Mutational analysis of a nanobody against a bacterial MPN domain

The target is an MPN domain-containing protein from Alphaproteobacteria, possibly one domain of a longer chain.

Target sequence: MIRLPRKGLRAIKAAGEGAYPFEACGLLVGRLGAGGVYDVTRVVPSGNVAIDATGRKDRFEIDPKLRFEIMRACEGTDDAIIGHYHSHPDHPAEPSRTDLAMAWDKEFVWVIVAVTKDGAGAVTAHIVAGDGFSAIPIELREAD

Starting nanobody: EVQLVESGGGLVQAGGSLRLSCVASGIISSYSEMAWYRQPPGNERDWVATISPRRTNYADSVKGRFTVSRDNAKNTLYLQMNSLEPEDTATYYCWDAQNQIWGQGTLVTVSS

Co-folded model of the target and the binder:
Amino acid sequence: MIRLPRKGLRAIKAAGEGAYPFEACGLLVGRLGAGGVYDVTRVVPSGNVAIDATGRKDRFEIDPKLRFEIMRACEGTDDAIIGHYHSHPDHPAEPSRTDLAMAWDKEFVWVIVAVTKDGAGAVTAHIVAGDGFSAIPIELREAD
Amino acid sequence: EVQLVESGGGLVQAGGSLRLSCVASGIISSYSEMAWYRQPPGNERDWVATISPRRTNYADSVKGRFTVSRDNAKNTLYLQMNSLEPEDTATYYCWDAQNQIWGQGTLVTVSS
């Protein structure tokens, strides 16, 4: 299960809408607790550096400078980077084979938002389980 | 709008069996991932089993005793529970990943 702030979900949807027809992405900061509950405290938007490198609409890459800055900001706290989000323009909110090939950290949560020209749609969350992704429930919590 | 309704819960003696059903009242893609969760009294909701087109997965505590299955023609998810133990006592919930929706739950009580 992933616990996500309501305003964090709104930010993910807005990022996806704003990046359309390209993929949006960003970091999920929080805690992975006992029982495998992902408790997100912050959603941090990232530039998608894959756009600059390739111009492709079906790729995302988190800005490595941002990842490093957030990692450093988490040092000495109970928070860490526990996952990321990205958008799927004109495709379902389901992990692709490319997403699976990029899943090196098996404890990372993957949040995906489907986006069309008409706006954001379904939002899903996934973790690596065995040799593939397993979907997990999203629980929205009160802002602040 | 999709709704999930579980049924088949009840009181059963240890060593017994039950089959739970979850009927969807809307469109669920045959490719959607669906799962069973359970909430023991006074505890958090625990994962039980998952089914997708590619595979089924089970929590270690239920492997070999529980079987998840799906009838797309009836828009129904099943959980066959065999060799029930008192520790299996919980409210069982159906969940659909694509729509992020829960059923209302069905209570299973396993008596010793």

The site comprises strands and loops between target residues A122 and I138, together with a loop spanning P92 to P95 and the helical L100. Both chains are numbered sequentially, without an antibody numbering scheme. All structures and binding outcomes here are computed predictions, not measurements. Each design is made from, and compared with, the running best, initially the starting nanobody.

1. E33D/N57Y seems, in the prediction, to leave affinity about intact. In CDR1, D33 keeps the hydrogen bond from E33 to the target's A135 backbone but no longer reaches S134. In CDR2, Y57 adds contacts with target A129, F133 and S134, while binder Q100 loses target P137. Gains and losses may cancel, and the running best stands.

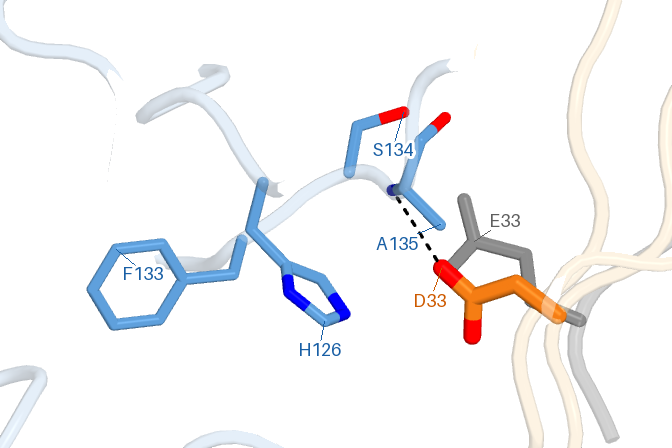
E33D beside target H126, F133, S134 and A135, with the old side chain gray, the new one orange and the target blue. These views use one predicted model apiece and draw its polar contacts as dashes; the text follows the consensus of the predictions, so the two can differ.

2. If R55H/W95I is made, predicted binding is poorer. The variant cannot be placed reliably on the target. R55 only grazes target D131, whereas W95 in CDR3 covers A135, I136 and P137, so losing the large ring is the likelier cause, though the pair cannot be separated.

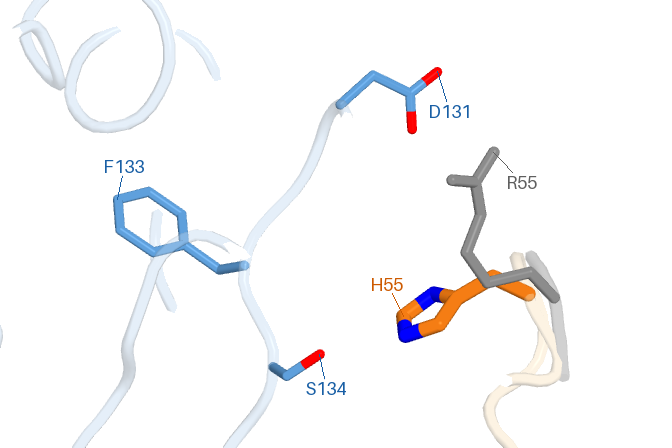
R55H laid onto the earlier pose, near target D131, F133 and S134.

3. The predicted effect of E33W on binding is unfavorable. No dependable pose emerges. A bulky indole probably fits badly where the glutamate lies against target S134 and hydrogen-bonds to the A135 backbone.

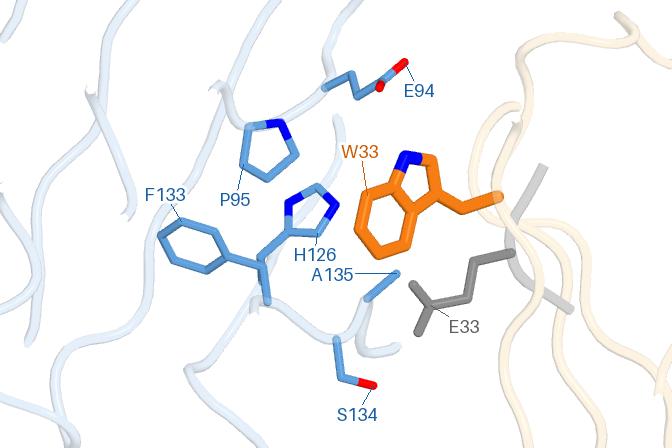
E33W near target E94, H126, S134 and A135.

4. E33L/R55G seems to diminish modelled affinity. The pose becomes uncertain. Leucine cannot reproduce the side-chain hydrogen bonding of E33, and glycine loosens CDR2; either could contribute.

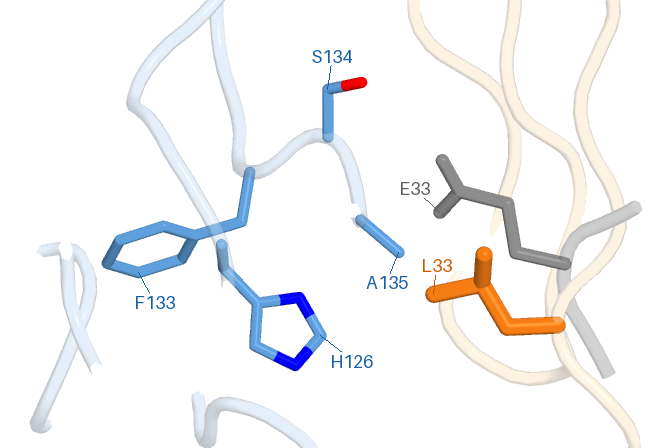
E33L near target H126, S134 and A135.

5. With R55L/A97L, binding is expected to be far poorer. The complex is not modelled with confidence. R55 has only glancing contact with target D131, as A97 has with T124 and A135, so the old contacts do not explain so large a loss.

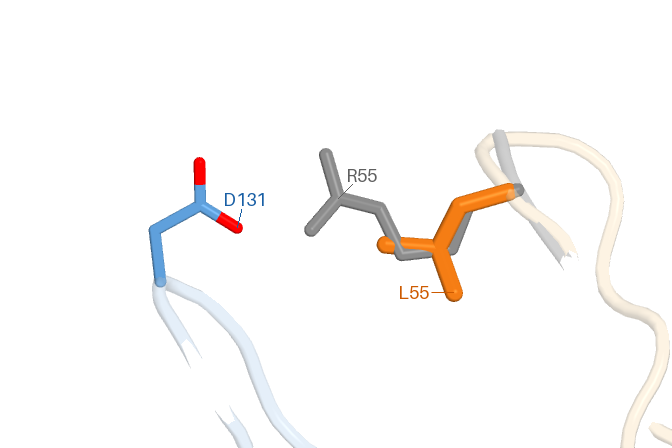
R55L laid onto the earlier pose, near target D131.

6. The computed effect of N57S/Q100G is unfavorable. The placement is unreliable. N57 has no steady partner, but binder Q100 hydrogen-bonds to the backbone of target I136 and I138 and rests against P137 and I138. Removing that side chain is the more plausible cause.

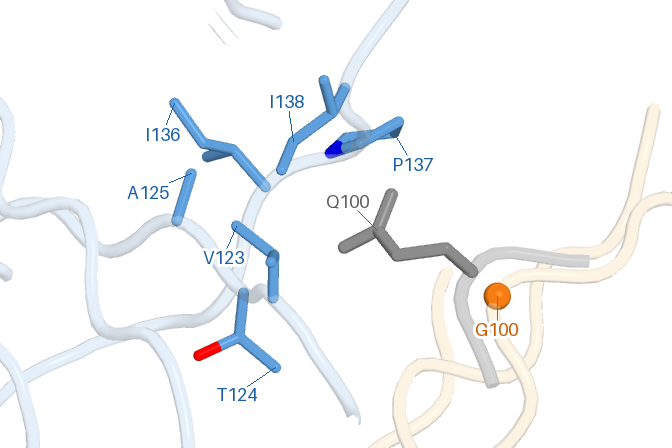
Q100G near target I136, P137 and I138.

7. E33R is predicted to diminish affinity. It yields no trustworthy pose. Arginine is longer than glutamate and opposite in charge, and its side chain donates hydrogen bonds rather than accepting them, which suggests that the target's A135 backbone needs a compact acceptor here.

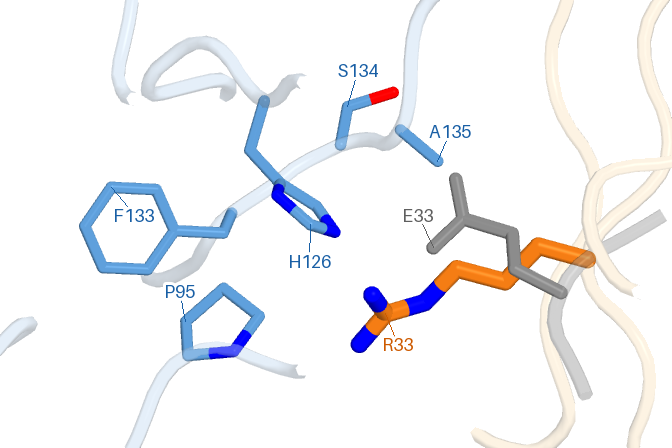
E33R near target P95, H126, S134 and A135.

8. If W95M is made, modelled binding is far poorer. The pose is no longer well defined. Methionine is hydrophobic but narrow and flexible, and presumably cannot replace the broad ring lying across target A135, I136 and P137.

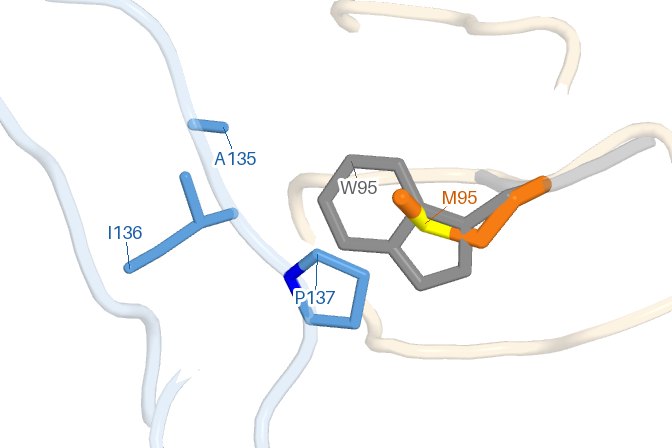
W95M laid onto the earlier pose, near target A135, I136 and P137.

9. For A97N/Q98Y, the predicted effect is unfavorable. No clear binding mode is found. Both original residues only skim the target, A97 at T124 and A135 and Q98 at A122 and T124. Larger side chains may crowd this strand, but neither mutation is tested alone.

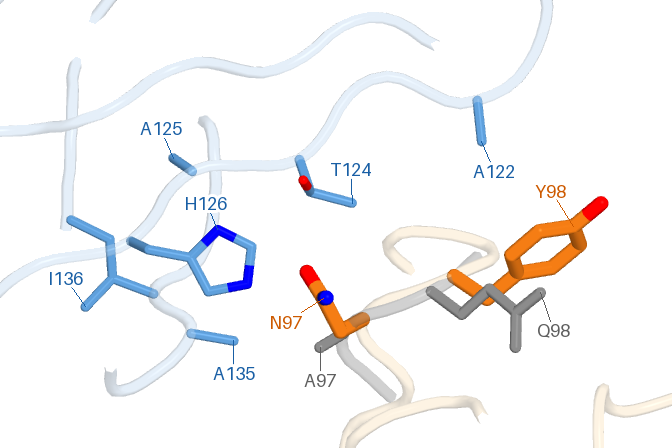
A97N/Q98Y near target A122, T124 and A135.

10. Q100L seems to diminish predicted affinity sharply. The nanobody cannot be positioned with confidence. Leucine is similar in size to glutamine but lacks its amide, implying that hydrogen bonds to the target backbone at I136 and I138 matter more than added hydrophobicity.

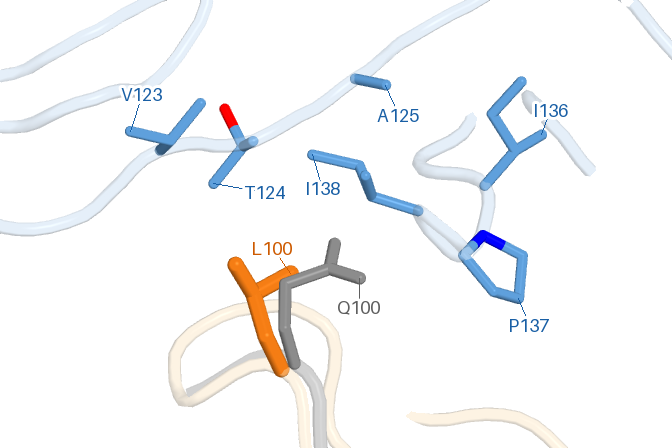
Q100L laid onto the earlier pose, near target I136, P137 and I138.

11. If E33D/R55F is made, computed binding is comparable. D33 again holds the target's A135 backbone, and F55 lies against G132, F133 and S134. Binder Q98 gains a hydrogen bond to the target's A93 backbone, while Q100 loses P137. An acid at position 33 appears sufficient to preserve its backbone bond, but the running best is unchanged.

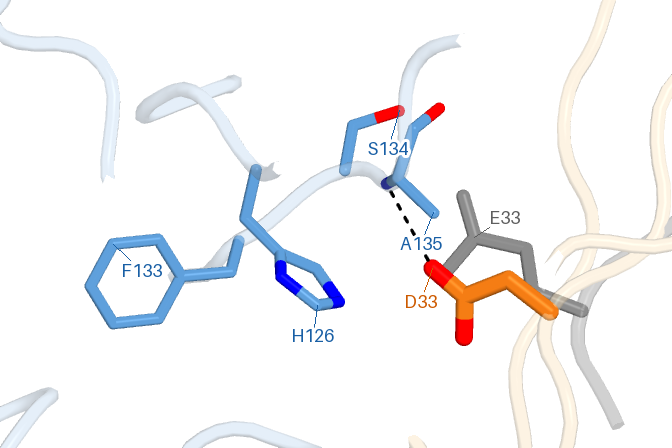
E33D near target H126, F133, S134 and A135.

12. The predicted effect of Q98E is favorable. This CDR3 residue goes from brushing target A122 and T124 to brushing only A122, so the benefit seems indirect. Binder E33 gains a hydrogen bond to target H126, T50 gains one to S134, and framework W47 meets A129, although Q100 loses P137. This design becomes the running best.

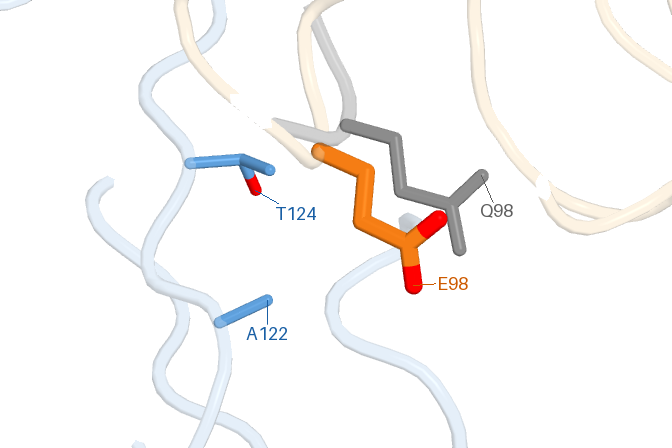
Q98E near target A122 and T124.

13. E33L/Q100F seems to reduce modelled affinity greatly. No credible pose remains. Two polar anchors become hydrophobic at once: E33, bonded to target H126 and the A135 backbone, and Q100, bonded to the I138 backbone. The loss agrees with the earlier single mutations at both positions.

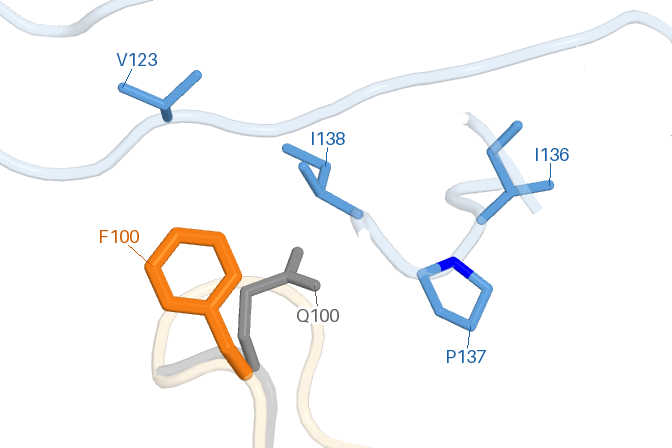
Q100F laid onto the earlier pose, near target I136, P137 and I138.

14. With Y31F/R55Q, binding is expected to be poorer. In the running best, R55 forms a salt bridge with target E94 and hydrogen bonds to H126 and the F133 backbone; neutral Q55 keeps only the last. F31 gives up the tyrosine's contact with target P92 and just grazes E94. Binder T50 also loses its bond to S134, and N57 its hold on G132. Either mutation may be responsible.

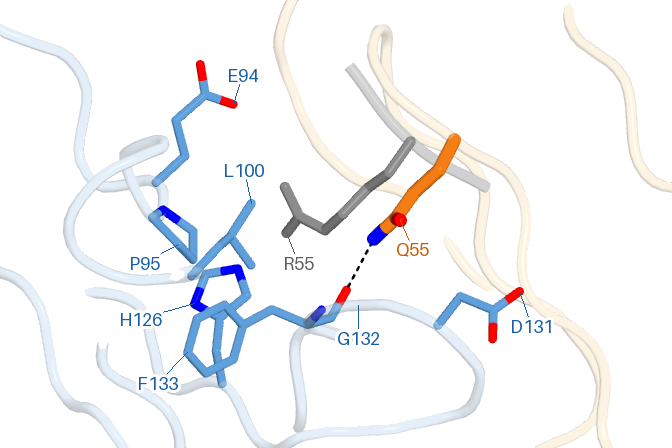
R55Q near target E94, H126 and F133.

15. The computed effect of R54G/N99L is favorable. The contacts offer little explanation. G54 loses the arginine's hydrogen bond to the target's P95 backbone, and position 99 has no steady contact before or after. Binder E33 settles against target H126, but the R55 salt bridge and T50 hydrogen bond disappear, and E98 approaches the like-charged target E94. Both mutations enter the running best.

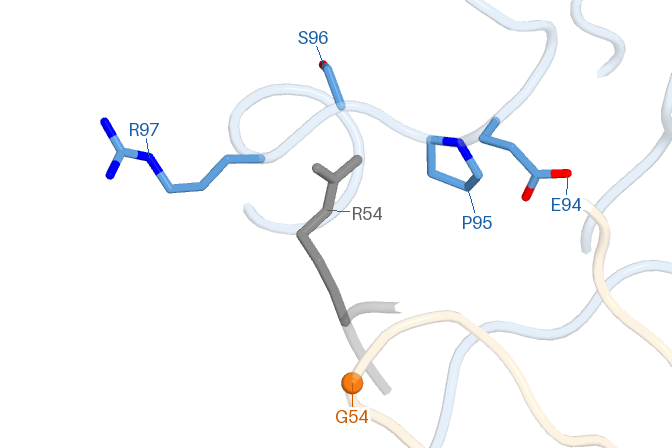
R54G near target E94, P95, S96 and R97.

16. Y58P is predicted to diminish affinity severely. Y58 only brushes target G130, and P58 has no steady contact. The pose shifts, separating binder E33 from target H126 and W47 from A129; new contacts of E33 with S134 and Q100 with the I136 backbone do not compensate. Proline probably distorts the backbone at the end of CDR2.

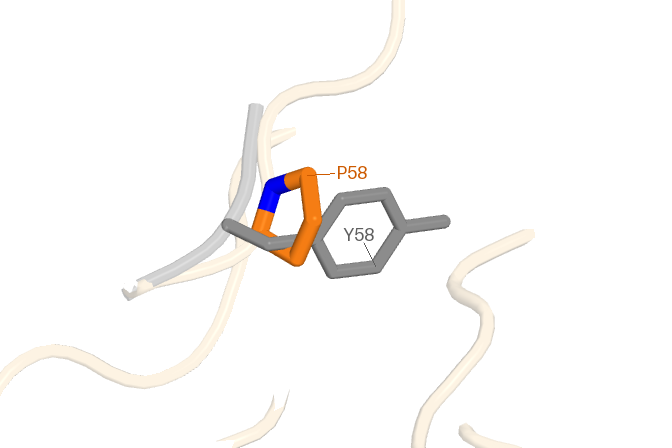
Y58P, with the old binder laid onto the new pose and no target residue close enough to draw.

17. If Y31T/M34R is made, predicted binding is better. The smaller T31 keeps the contact with target P92, and neither M34 nor R34 steadily touches the target. Around target E94, binder P53 makes contact, the R55 salt bridge returns and E98 is no longer close. A better fit to this loop may explain the gain, though neither mutation can be credited alone. Both join the running best.

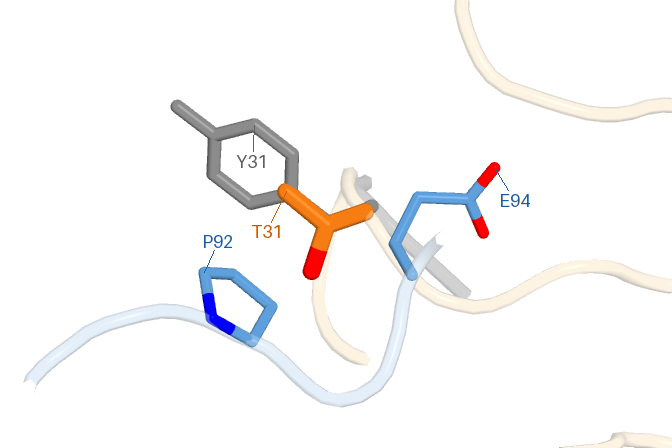
Y31T near target P92 and E94.

18. For P53G, the modelled effect is strongly unfavorable. The proline's contact with target E94 vanishes, as do those of binder T31 with P92 and E33 with E94. Neither relief of the E33–E94 charge repulsion nor a new contact between W47 and target S134 makes up for this. The rigid ring probably both supplies surface and holds CDR2 in shape.

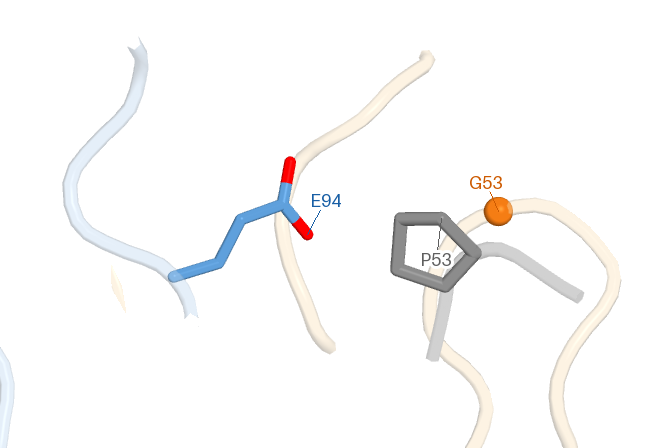
P53G near target E94.

The best design overall is design 17, which carries Y31T/M34R/R54G/Q98E/N99L. It has a confidently modelled interface and is predicted to bind far better than the starting nanobody.

Final sequence: EVQLVESGGGLVQAGGSLRLSCVASGIISSTSERAWYRQPPGNERDWVATISPGRTNYADSVKGRFTVSRDNAKNTLYLQMNSLEPEDTATYYCWDAELQIWGQGTLVTVSS

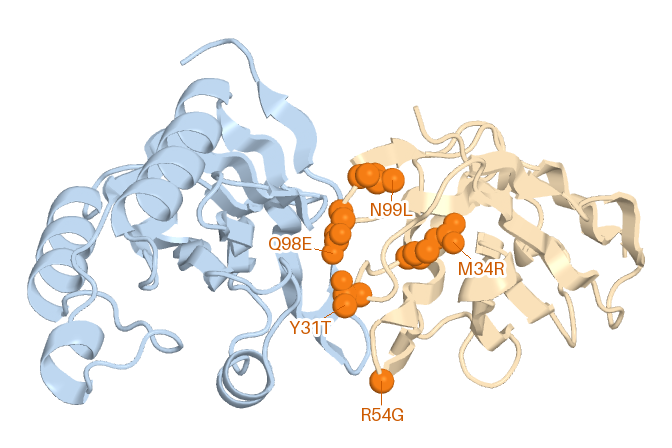
The final complex, with the target pale blue, the binder pale orange and side chains that differ from the start as orange spheres.

The predictions favor a binder that meets the target's A135–I138 stretch with both aromatic surface and hydrogen bonds. Binder W95 covers A135 to P137, with Y37 and W102 also against P137. Q100 supplies an amide for the I138 backbone, and position 33 suits an acid, with glutamate reaching both H126 and the A135 backbone.

The target's P92–E94 loop is met by binder T31, the rigid P53 and the positive R55, although phenylalanine at 55 is tolerated in one earlier pairing. Binder W47, N57 and K63 engage the target's A129–G132 turn through ring contact, backbone hydrogen bonds and a salt bridge to D131, respectively. Glutamate is favored at binder position 98, apparently for indirect reasons. The predictions argue against hydrophobic or basic residues at 33, hydrophobic replacements for Q100, smaller side chains at 95, glycine at 53 and proline at 58.